Mutations in a minibinder designed against a Chryseobacterium SMI1/KNR4 family protein

The target is an SMI1/KNR4 family protein from Chryseobacterium sp. KBW03.

Target sequence: MGVQPDMIKAKEKELSIQLTDELSIFFQNISKLILEGVEINFTELADETIQKKQYLTLGEFWLYGDGDQLLYNLENHHIYIFAHENQPPKAIKVANSFTDFIEKKLVTYLKEYE

Starting binder sequence: MKLKTTPLLSEEEAEKKIKELEERGAVVVPASKDDGTRYVLAFVDLTIYLIAVESEDDSGPYAVEVKDGELIVRRR

Predicted structure:
Amino acid sequence: MGVQPDMIKAKEKELSIQLTDELSIFFQNISKLILEGVEINFTELADETIQKKQYLTLGEFWLYGDGDQLLYNLENHHIYIFAHENQPPKAIKVANSFTDFIEKKLVTYLKEYE
Amino acid sequence: MKLKTTPLLSEEEAEKKIKELEERGAVVVPASKDDGTRYVLAFVDLTIYLIAVESEDDSGPYAVEVKDGELIVRRR
């Protein structure tokens, strides 16, 4: 079983955020997901400000080589990676939604490299 | 997104389930677990299915660990 609802509420209070239904439902079913090249972990959730925009750090992203932070924009619900080696460091969009990130990007990667 | 695990299925039962899921547009990826259980991962309709299959063959490039809401899939 995934994360209990009261644990989700506690995390939201800790970070002073409100998870979208999409993420809340996901973590209630899956507390930690590692799919080759990507890690998403409830216990590692953290808020992050990059270029004056607020993101939720979901975990790590390795599909393009070096590990980058995987980010969720709570305002537009897009998925980004934090390209920390850029000058200035910046968030780069990699998917239009969390569901599309999983179903279209990650699953396609798994299928291509099987 | 949900995670659904089947009970251990015969190869015939598993083929039937996989065909049903593929007809719904599922992307299907073969896997296995450390204990030799064959798994098939299927992704469709905001659901990850983990289909356990009774099989002599541990086929697939991906190793799967699943425990207490954690799903770990890594290339062997």

All structures here are computed, and every effect on binding is a prediction drawn from them, not a measurement.

(1) The first variant makes the binder mutations P30N, P61R and K67S. In the starting design, P30 in the second strand grazes target E114, loop residue P61 rests against it, and K67 has no lasting target contact. Together the mutations are expected to help, and all three pass into the reference, the best design so far. N30 hydrogen-bonds to target E114 through both backbone and side chain, which proline cannot do, and R61 sets a positive charge beside the same glutamate. S67 stays clear of the target, so the gain probably arises around target E114.

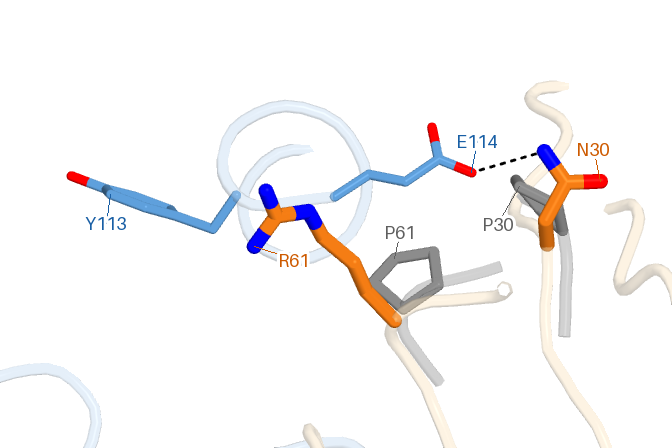
Binder mutations P61R and P30N near target Y113 and E114, with old side chains in gray, new ones in orange and target residues in blue. Dashes in these pictures mark polar contacts in a single prediction; some don't hold up in repeat predictions, and the text doesn't count them.

(2) V27A, L71M and R75E come next. Binder V27 lies against helical target residues V107 and K111. In the binder's last strand, L71 pairs its backbone with target K32 and I34 and covers target L33, while R75 hydrogen-bonds to target E36 and Y113. This combination is expected to hurt badly and is dropped. M71 keeps the leucine's contacts, but A27 no longer reaches target K111, and E75 gives up target Y113 while bringing a negative charge close to target E36. Lost packing and repulsion may both contribute.

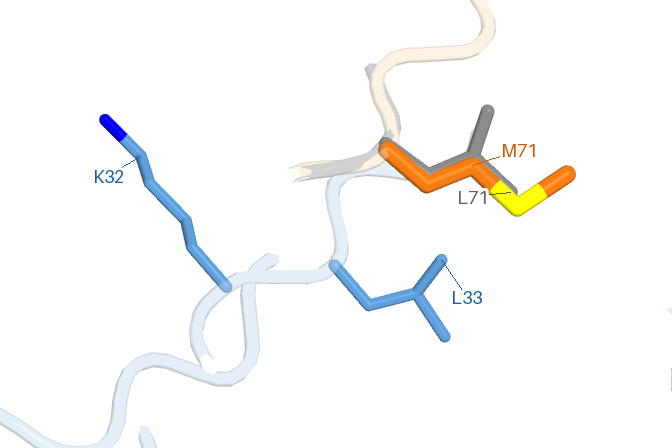
Binder L71M beside target K32 and L33.

(3) V27I and V73I each lengthen a binder valine. V27 meets target V107 and K111, and V73 sits against target L35 while its backbone pairs with target I34 and E36. The pair is expected to hurt, so the reference stands. Both isoleucines keep the same partners, though binder L46 loses a backbone hydrogen bond to target E103 and binder L3 gains one to target N29. The contacts offer no clear explanation.

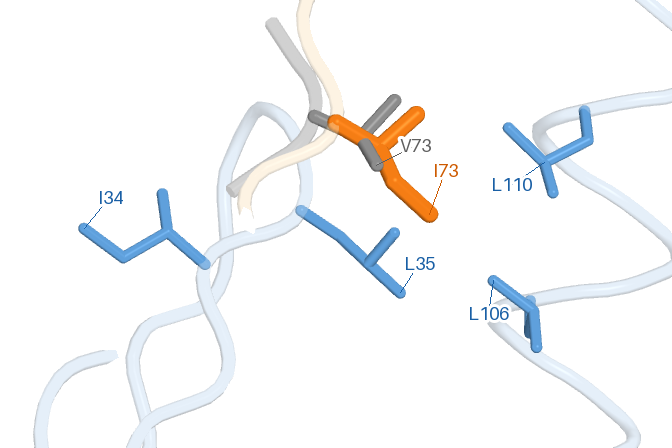
Binder V73I among target I34, L35, L106 and L110.

(4) This variant combines Y62E, L71K and I72H. Binder Y62 touches target E36, L110 and E114 and hydrogen-bonds to the backbone of target L110; binder L71 and I72 lie against target L33 and I34, respectively. The mutations are expected to hurt severely, and none is kept. The model finds no reliable placement for the binder, so new contacts cannot be read. Exchanging three largely nonpolar side chains for polar or charged ones plausibly removes too much hydrophobic contact.

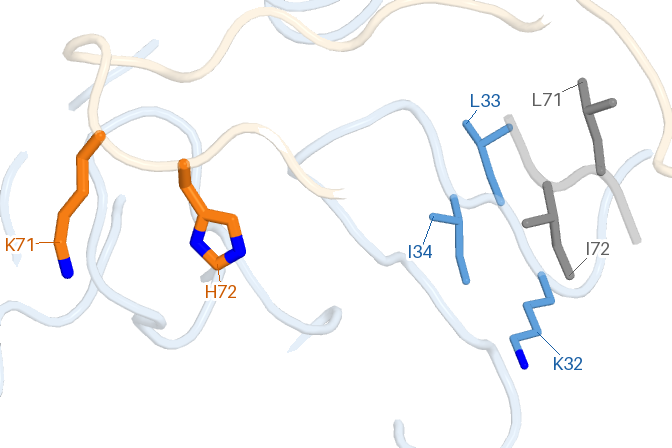
Binder L71K and I72H laid onto the reference pose beside target K32, L33 and I34.

(5) V28T and D68G alter a strand and a loop of the binder. V28 holds target K111 by a backbone hydrogen bond, and D68 bonds to the backbone of target M1. These changes are expected to help, and both join the reference. T28 preserves its bond, whereas G68 only brushes target M1 and S31. Contacts do not account for the gain, although glycine might let the loop turn more easily into the last strand.

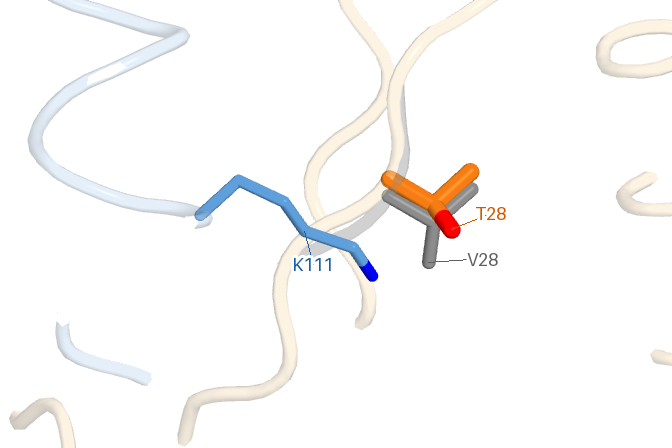
Binder V28T next to target K111.

(6) Y62F, L71G and I72R are made together. Binder Y62 is the aromatic residue bonded to the backbone of target L110, and binder L71 and I72 cover target L33 and I34. The set is expected to hurt greatly and is discarded. As in variant 4, no dependable complex emerges. Both variants strip the aliphatic side chains from positions 71 and 72, suggesting that the strand pairing needs hydrophobic support, but both also change position 62.

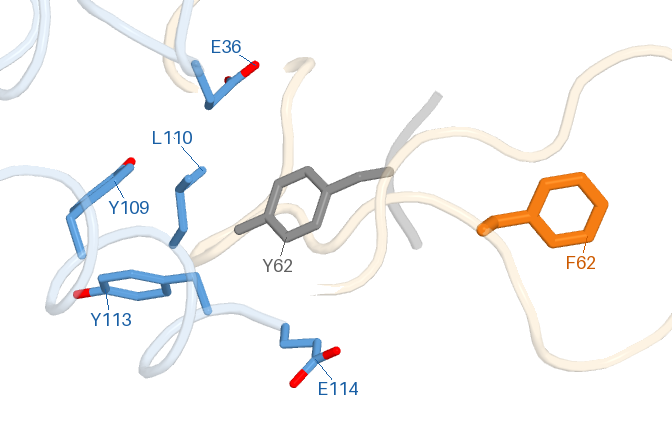
Binder Y62F laid onto the reference pose near target E36, Y109, L110, Y113 and E114.

(7) The mutations here are M1E and E70S. The binder's M1 lies against target I102 and E103 and makes a backbone hydrogen bond to target N29, while binder E70 rests on target K32. Binding is expected to suffer heavily, and the reference is unchanged. E1 leaves its helical partners and only skims target M1 and N29, and S70 hardly reaches target K32. Glutamate probably suits a nonpolar site bordered by an acid poorly, and serine also removes a negative charge from beside a lysine.

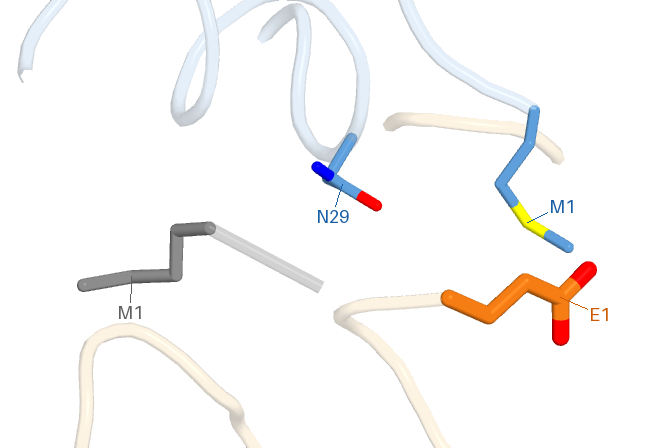
Binder M1E near target M1 and N29, with the old binder laid onto the new pose.

(8) V29L lengthens one binder side chain and L46G removes another. V29 makes only glancing contact with target L110, K111 and E114. Loop residue L46 touches target T99 and bonds through its backbone to target E103. The two are expected to help and are carried forward. L29 now nestles against target L110 and K111, and G46 retains the backbone bond. Binder M1 also gains target F26, and binder F43 gains target L35. Leucine likely fills space that valine left open, though its share cannot be separated from that of L46G.

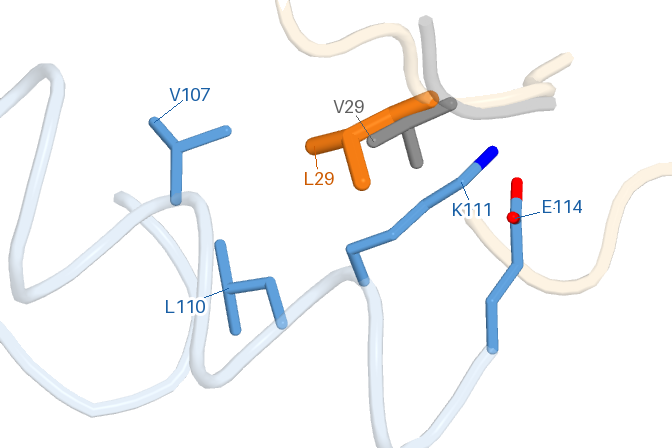
Binder V29L among target V107, L110, K111 and E114.

(9) L29Y is paired with R61S. Binder L29 contacts target L110 and K111, and binder R61 leans on target E114. This variant is expected to hurt considerably and is set aside. Y29 keeps target L110 but loses K111, S61 has no persistent partner, and binder N30 loses its hydrogen bonds to target E114. The bulky ring may displace its neighbor just as the favorable charge at position 61 disappears.

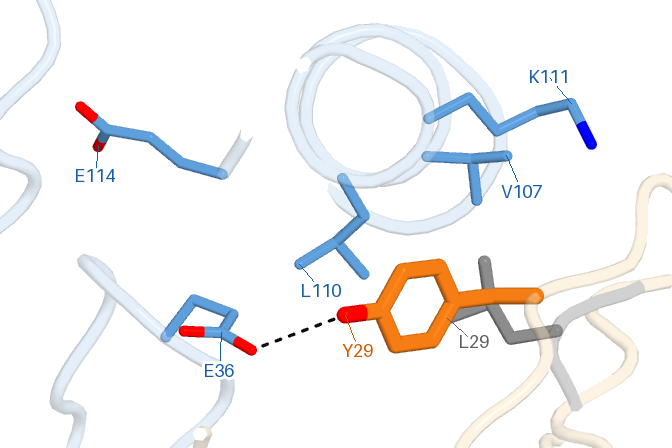
Binder L29Y among target E36, V107, L110, K111 and E114.

(10) V44T and L71K follow. Binder V44 has only marginal contact with target E103, whereas L71 sits within the paired strand against target L33. The mutations are expected to hurt sharply, and neither is retained. The binder cannot be placed with confidence. L71K, shared with variant 4, is the likelier cause because it puts a charge against a hydrophobic residue, but it is not tested alone.

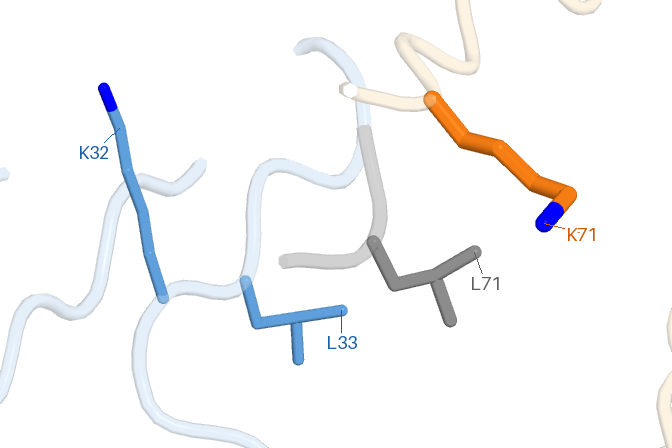
Binder L71K laid onto the reference pose beside target K32 and L33.

(11) L29Y is now combined with E70Q. The binder's leucine touches target L110 and K111, and its glutamate touches target K32. A large loss of binding is expected, so the reference stays. Q70 maintains its contact, without the charge. Y29 touches target L110 and E114 and hydrogen-bonds to target E36, but again leaves K111, and binder R61 loses target E114. Variants 9 and 11 together suggest that tyrosine fits this site poorly, even when it finds a hydrogen bond.

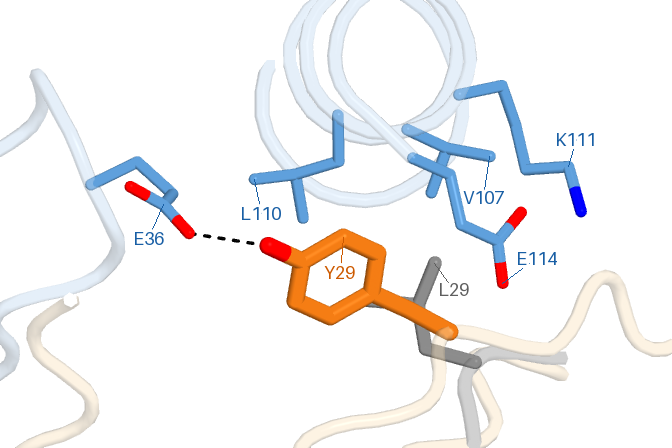
Binder L29Y with target E36, V107, L110, K111 and E114 around it.

(12) M1A, R74I and R75H change both ends of the binder. Its M1 now spans target F26, T99, I102 and E103. R74 lies on target I34, and R75 lies on target Y113 with a backbone bond to target E36. The three are expected to hurt and are not adopted. A1 retains only target F26, and I74 makes slight contact with target I34 and E36. H75 keeps the backbone bond and forms another with the backbone of target Y113. Reduced packing at positions 1 and 74 is a plausible cause.

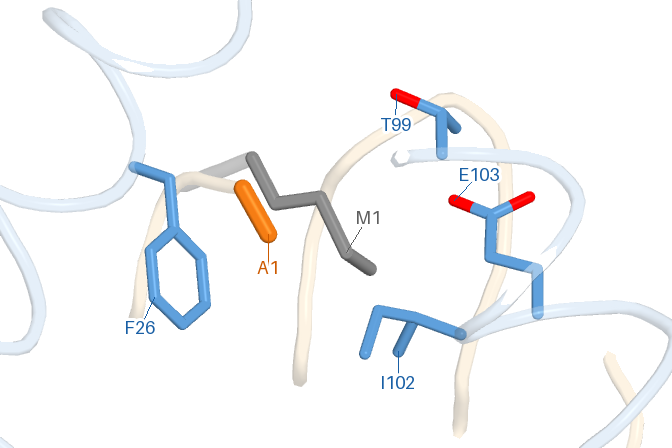
Binder M1A near target F26, T99, I102 and E103.

(13) This variant carries K2T, G69Y and R75V. Binder K2 touches target N29, and R75 touches target Y113. G69, in the loop before the last strand, forms backbone hydrogen bonds with target M1 and S31. The changes are expected to hurt a great deal and are dropped. T2 keeps its partner, but V75 trades target Y113 for packing against target E36. Y69 presses on target M1 and G2 and loses the backbone bond to M1, which suggests that a side chain obstructs close approach here.

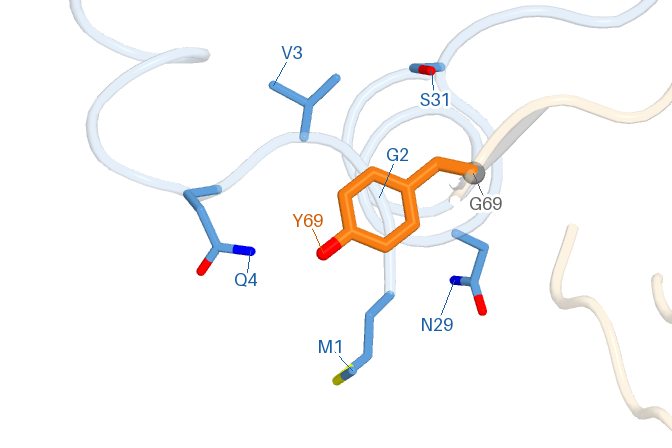
Binder G69Y near target M1, G2, V3, Q4, N29 and S31.

(14) L3I and V73R are examined together. Binder L3 contacts target I30 and bonds to target N29 through its backbone; V73 pairs with target I34 and E36 and lies against L35. They are expected to hurt markedly, and the reference holds. The binder shifts, moving I3 onto target I25 and N29. R73 still touches target L35 but loses its strand hydrogen bonds, and binder T28 loses its bond to target K111. A long, charged side chain at this hydrophobic site may pry the strands apart.

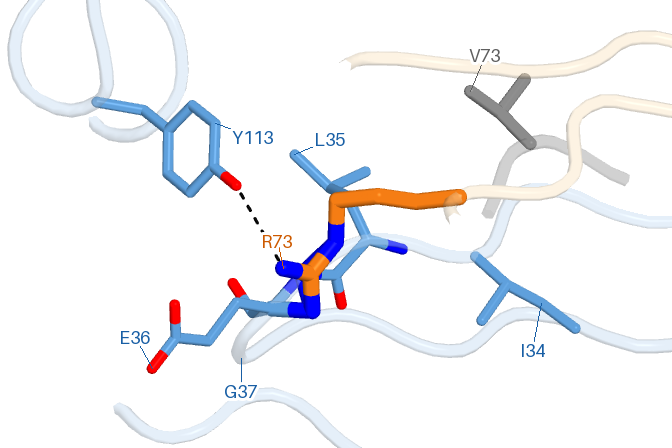
Binder V73R near target I34, L35, E36, G37 and Y113, with the old binder laid onto the new pose.

(15) K2W and V44N replace a binder lysine resting on target N29 and a valine that only grazes target E103. They are expected to make little difference and are not carried forward. W2 moves to target I25, while N44 remains as peripheral as the valine. Both positions appear tolerant, which strengthens the case against L71K in variant 10.

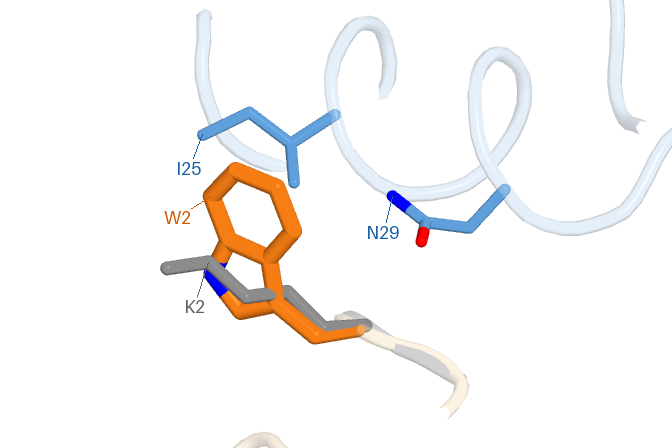
Binder K2W beside target I25 and N29.

(16) V73I and R75L both fall in the binder's last strand, where V73 meets target L35 and R75 meets target Y113. This pair is expected to hurt, leaving the reference in place. The backbone bonds survive, but L75 lies against target E36 instead of Y113, and binder F43 loses target L35. Since variant 3 also contains V73I, the extra methyl group may crowd this site, although neither variant isolates it.

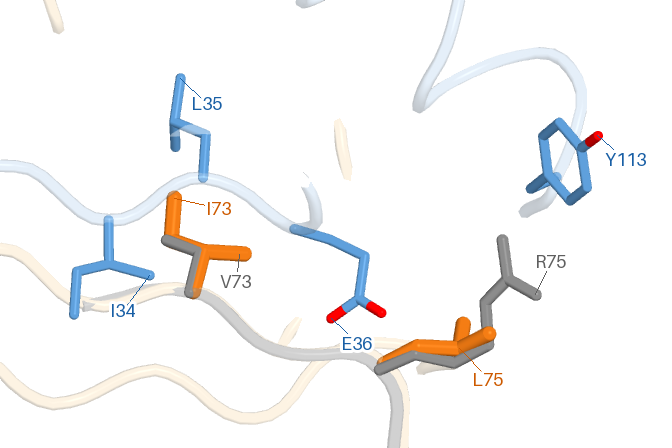
Binder V73I and R75L near target I34, L35, E36 and Y113.

(17) T47V, Y62Q and I72V are introduced together. Binder T47 skims target E103, Y62 lies against target L110 and E114 with a hydrogen bond to the L110 backbone, and I72 covers target I34. The combination is expected to hurt substantially and is discarded. V47 and V72 keep their predecessors' contacts, but Q62 has no stable partner, and binder N30 loses its side-chain bond to target E114. Loss of the aromatic ring is the most likely explanation.

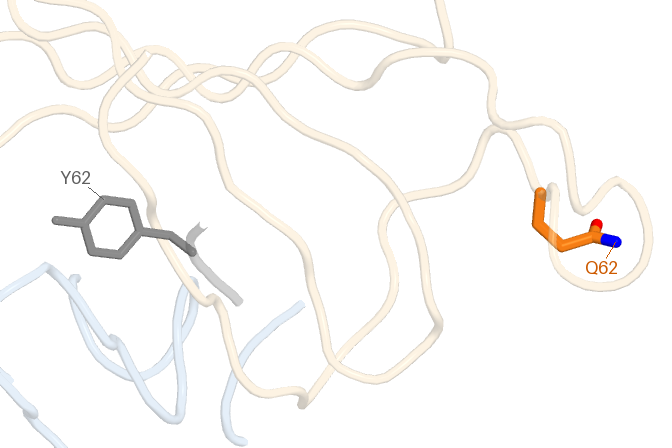
Binder Y62Q, with the old binder laid onto the new pose and no target residue close enough to be drawn.

(18) K2R accompanies Y62F. Binder K2 touches target N29, and Y62 contacts target L110 and E114, its hydroxyl bonded to the L110 backbone. Binding is expected to stay about the same, and the reference is kept. R2 adds contact with target I25, while F62 preserves the packing without the hydrogen bond. The ring therefore seems to matter more than the hydroxyl, and the result of variant 6 probably traces to L71G, I72R or both.

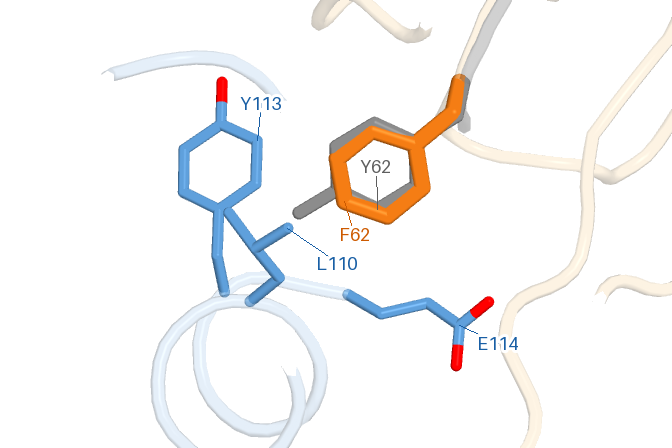
Binder Y62F near target L110, Y113 and E114.

(19) F43M is combined with G69K. Binder F43, in the third strand, contacts target L35, I102 and V107, and G69 makes backbone bonds with target M1 and S31. The mutations are expected to hurt strongly, and neither is kept. M43 retains all three partners and adds target E103. K69, like Y69 in variant 13, lies against target M1 and G2 and loses the backbone bond to M1. This repetition points to a need for glycine, though losing the phenylalanine ring may also count.

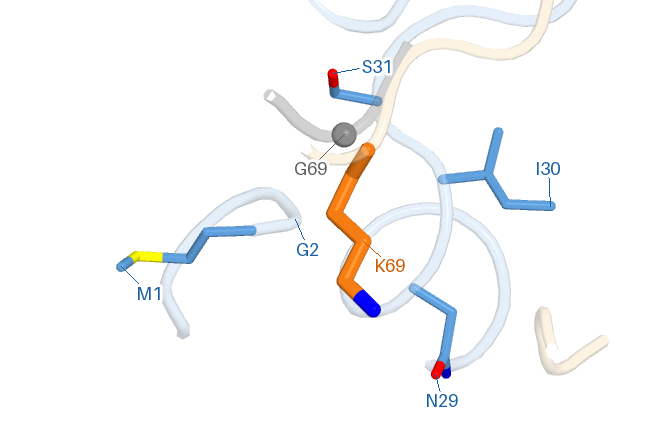
Binder G69K near target M1, G2, N29, I30 and S31.

The best design overall is variant 8, which carries V28T, V29L, P30N, L46G, P61R, K67S and D68G. It is predicted to bind far better than the starting design, and its interface is modeled with confidence.

Final binder sequence: MKLKTTPLLSEEEAEKKIKELEERGAVTLNASKDDGTRYVLAFVDGTIYLIAVESEDDSGRYAVEVSGGELIVRRR

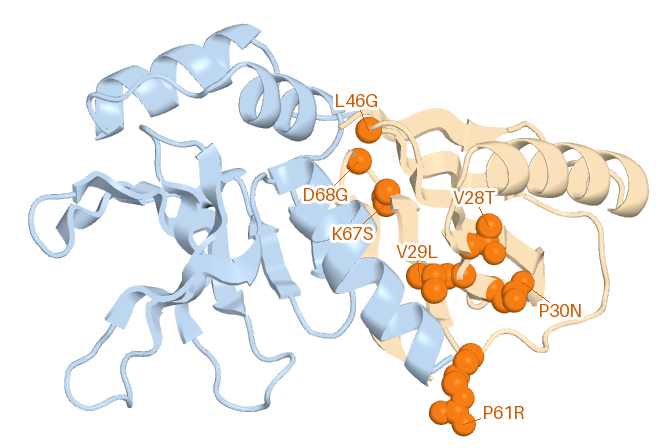
The whole final complex, with the target in pale blue, the binder in pale orange and side chains that differ from the start as orange spheres.

The predictions favor a binder that pairs a strand with target K32 through E36 and supports that pairing with hydrophobic side chains. Binder L71 covers target L33, I72 covers I34, and a compact V73 meets L35. Glycine at binder position 69 permits backbone bonds to target M1 and S31. At the ends of the strand, the favored designs keep binder E70 beside target K32 and R75 against target Y113.

On the target's helices, the models favor nonpolar side chains of the right size: a long binder M1 across target F26, T99, I102 and E103, valine at position 27 against target V107 and K111, and leucine at 29 against target L110 and K111. Binder F43 bridges the target's strand and helical surfaces. Position 62 appears to need an aromatic ring, either tyrosine or phenylalanine, against target L110 and E114. That glutamate is also well served by a hydrogen-bonding binder N30 and a positive R61. Binder positions 2 and 44 seem comparatively free.

The predictions argue against lysine or glycine at binder position 71, larger residues at 73, bulky side chains at 69, tyrosine at 29, a short or acidic residue at 1, and an acid at 75 near target E36. Because every variant changes several residues at once, these preferences are inferences, firmest where the same pattern recurs.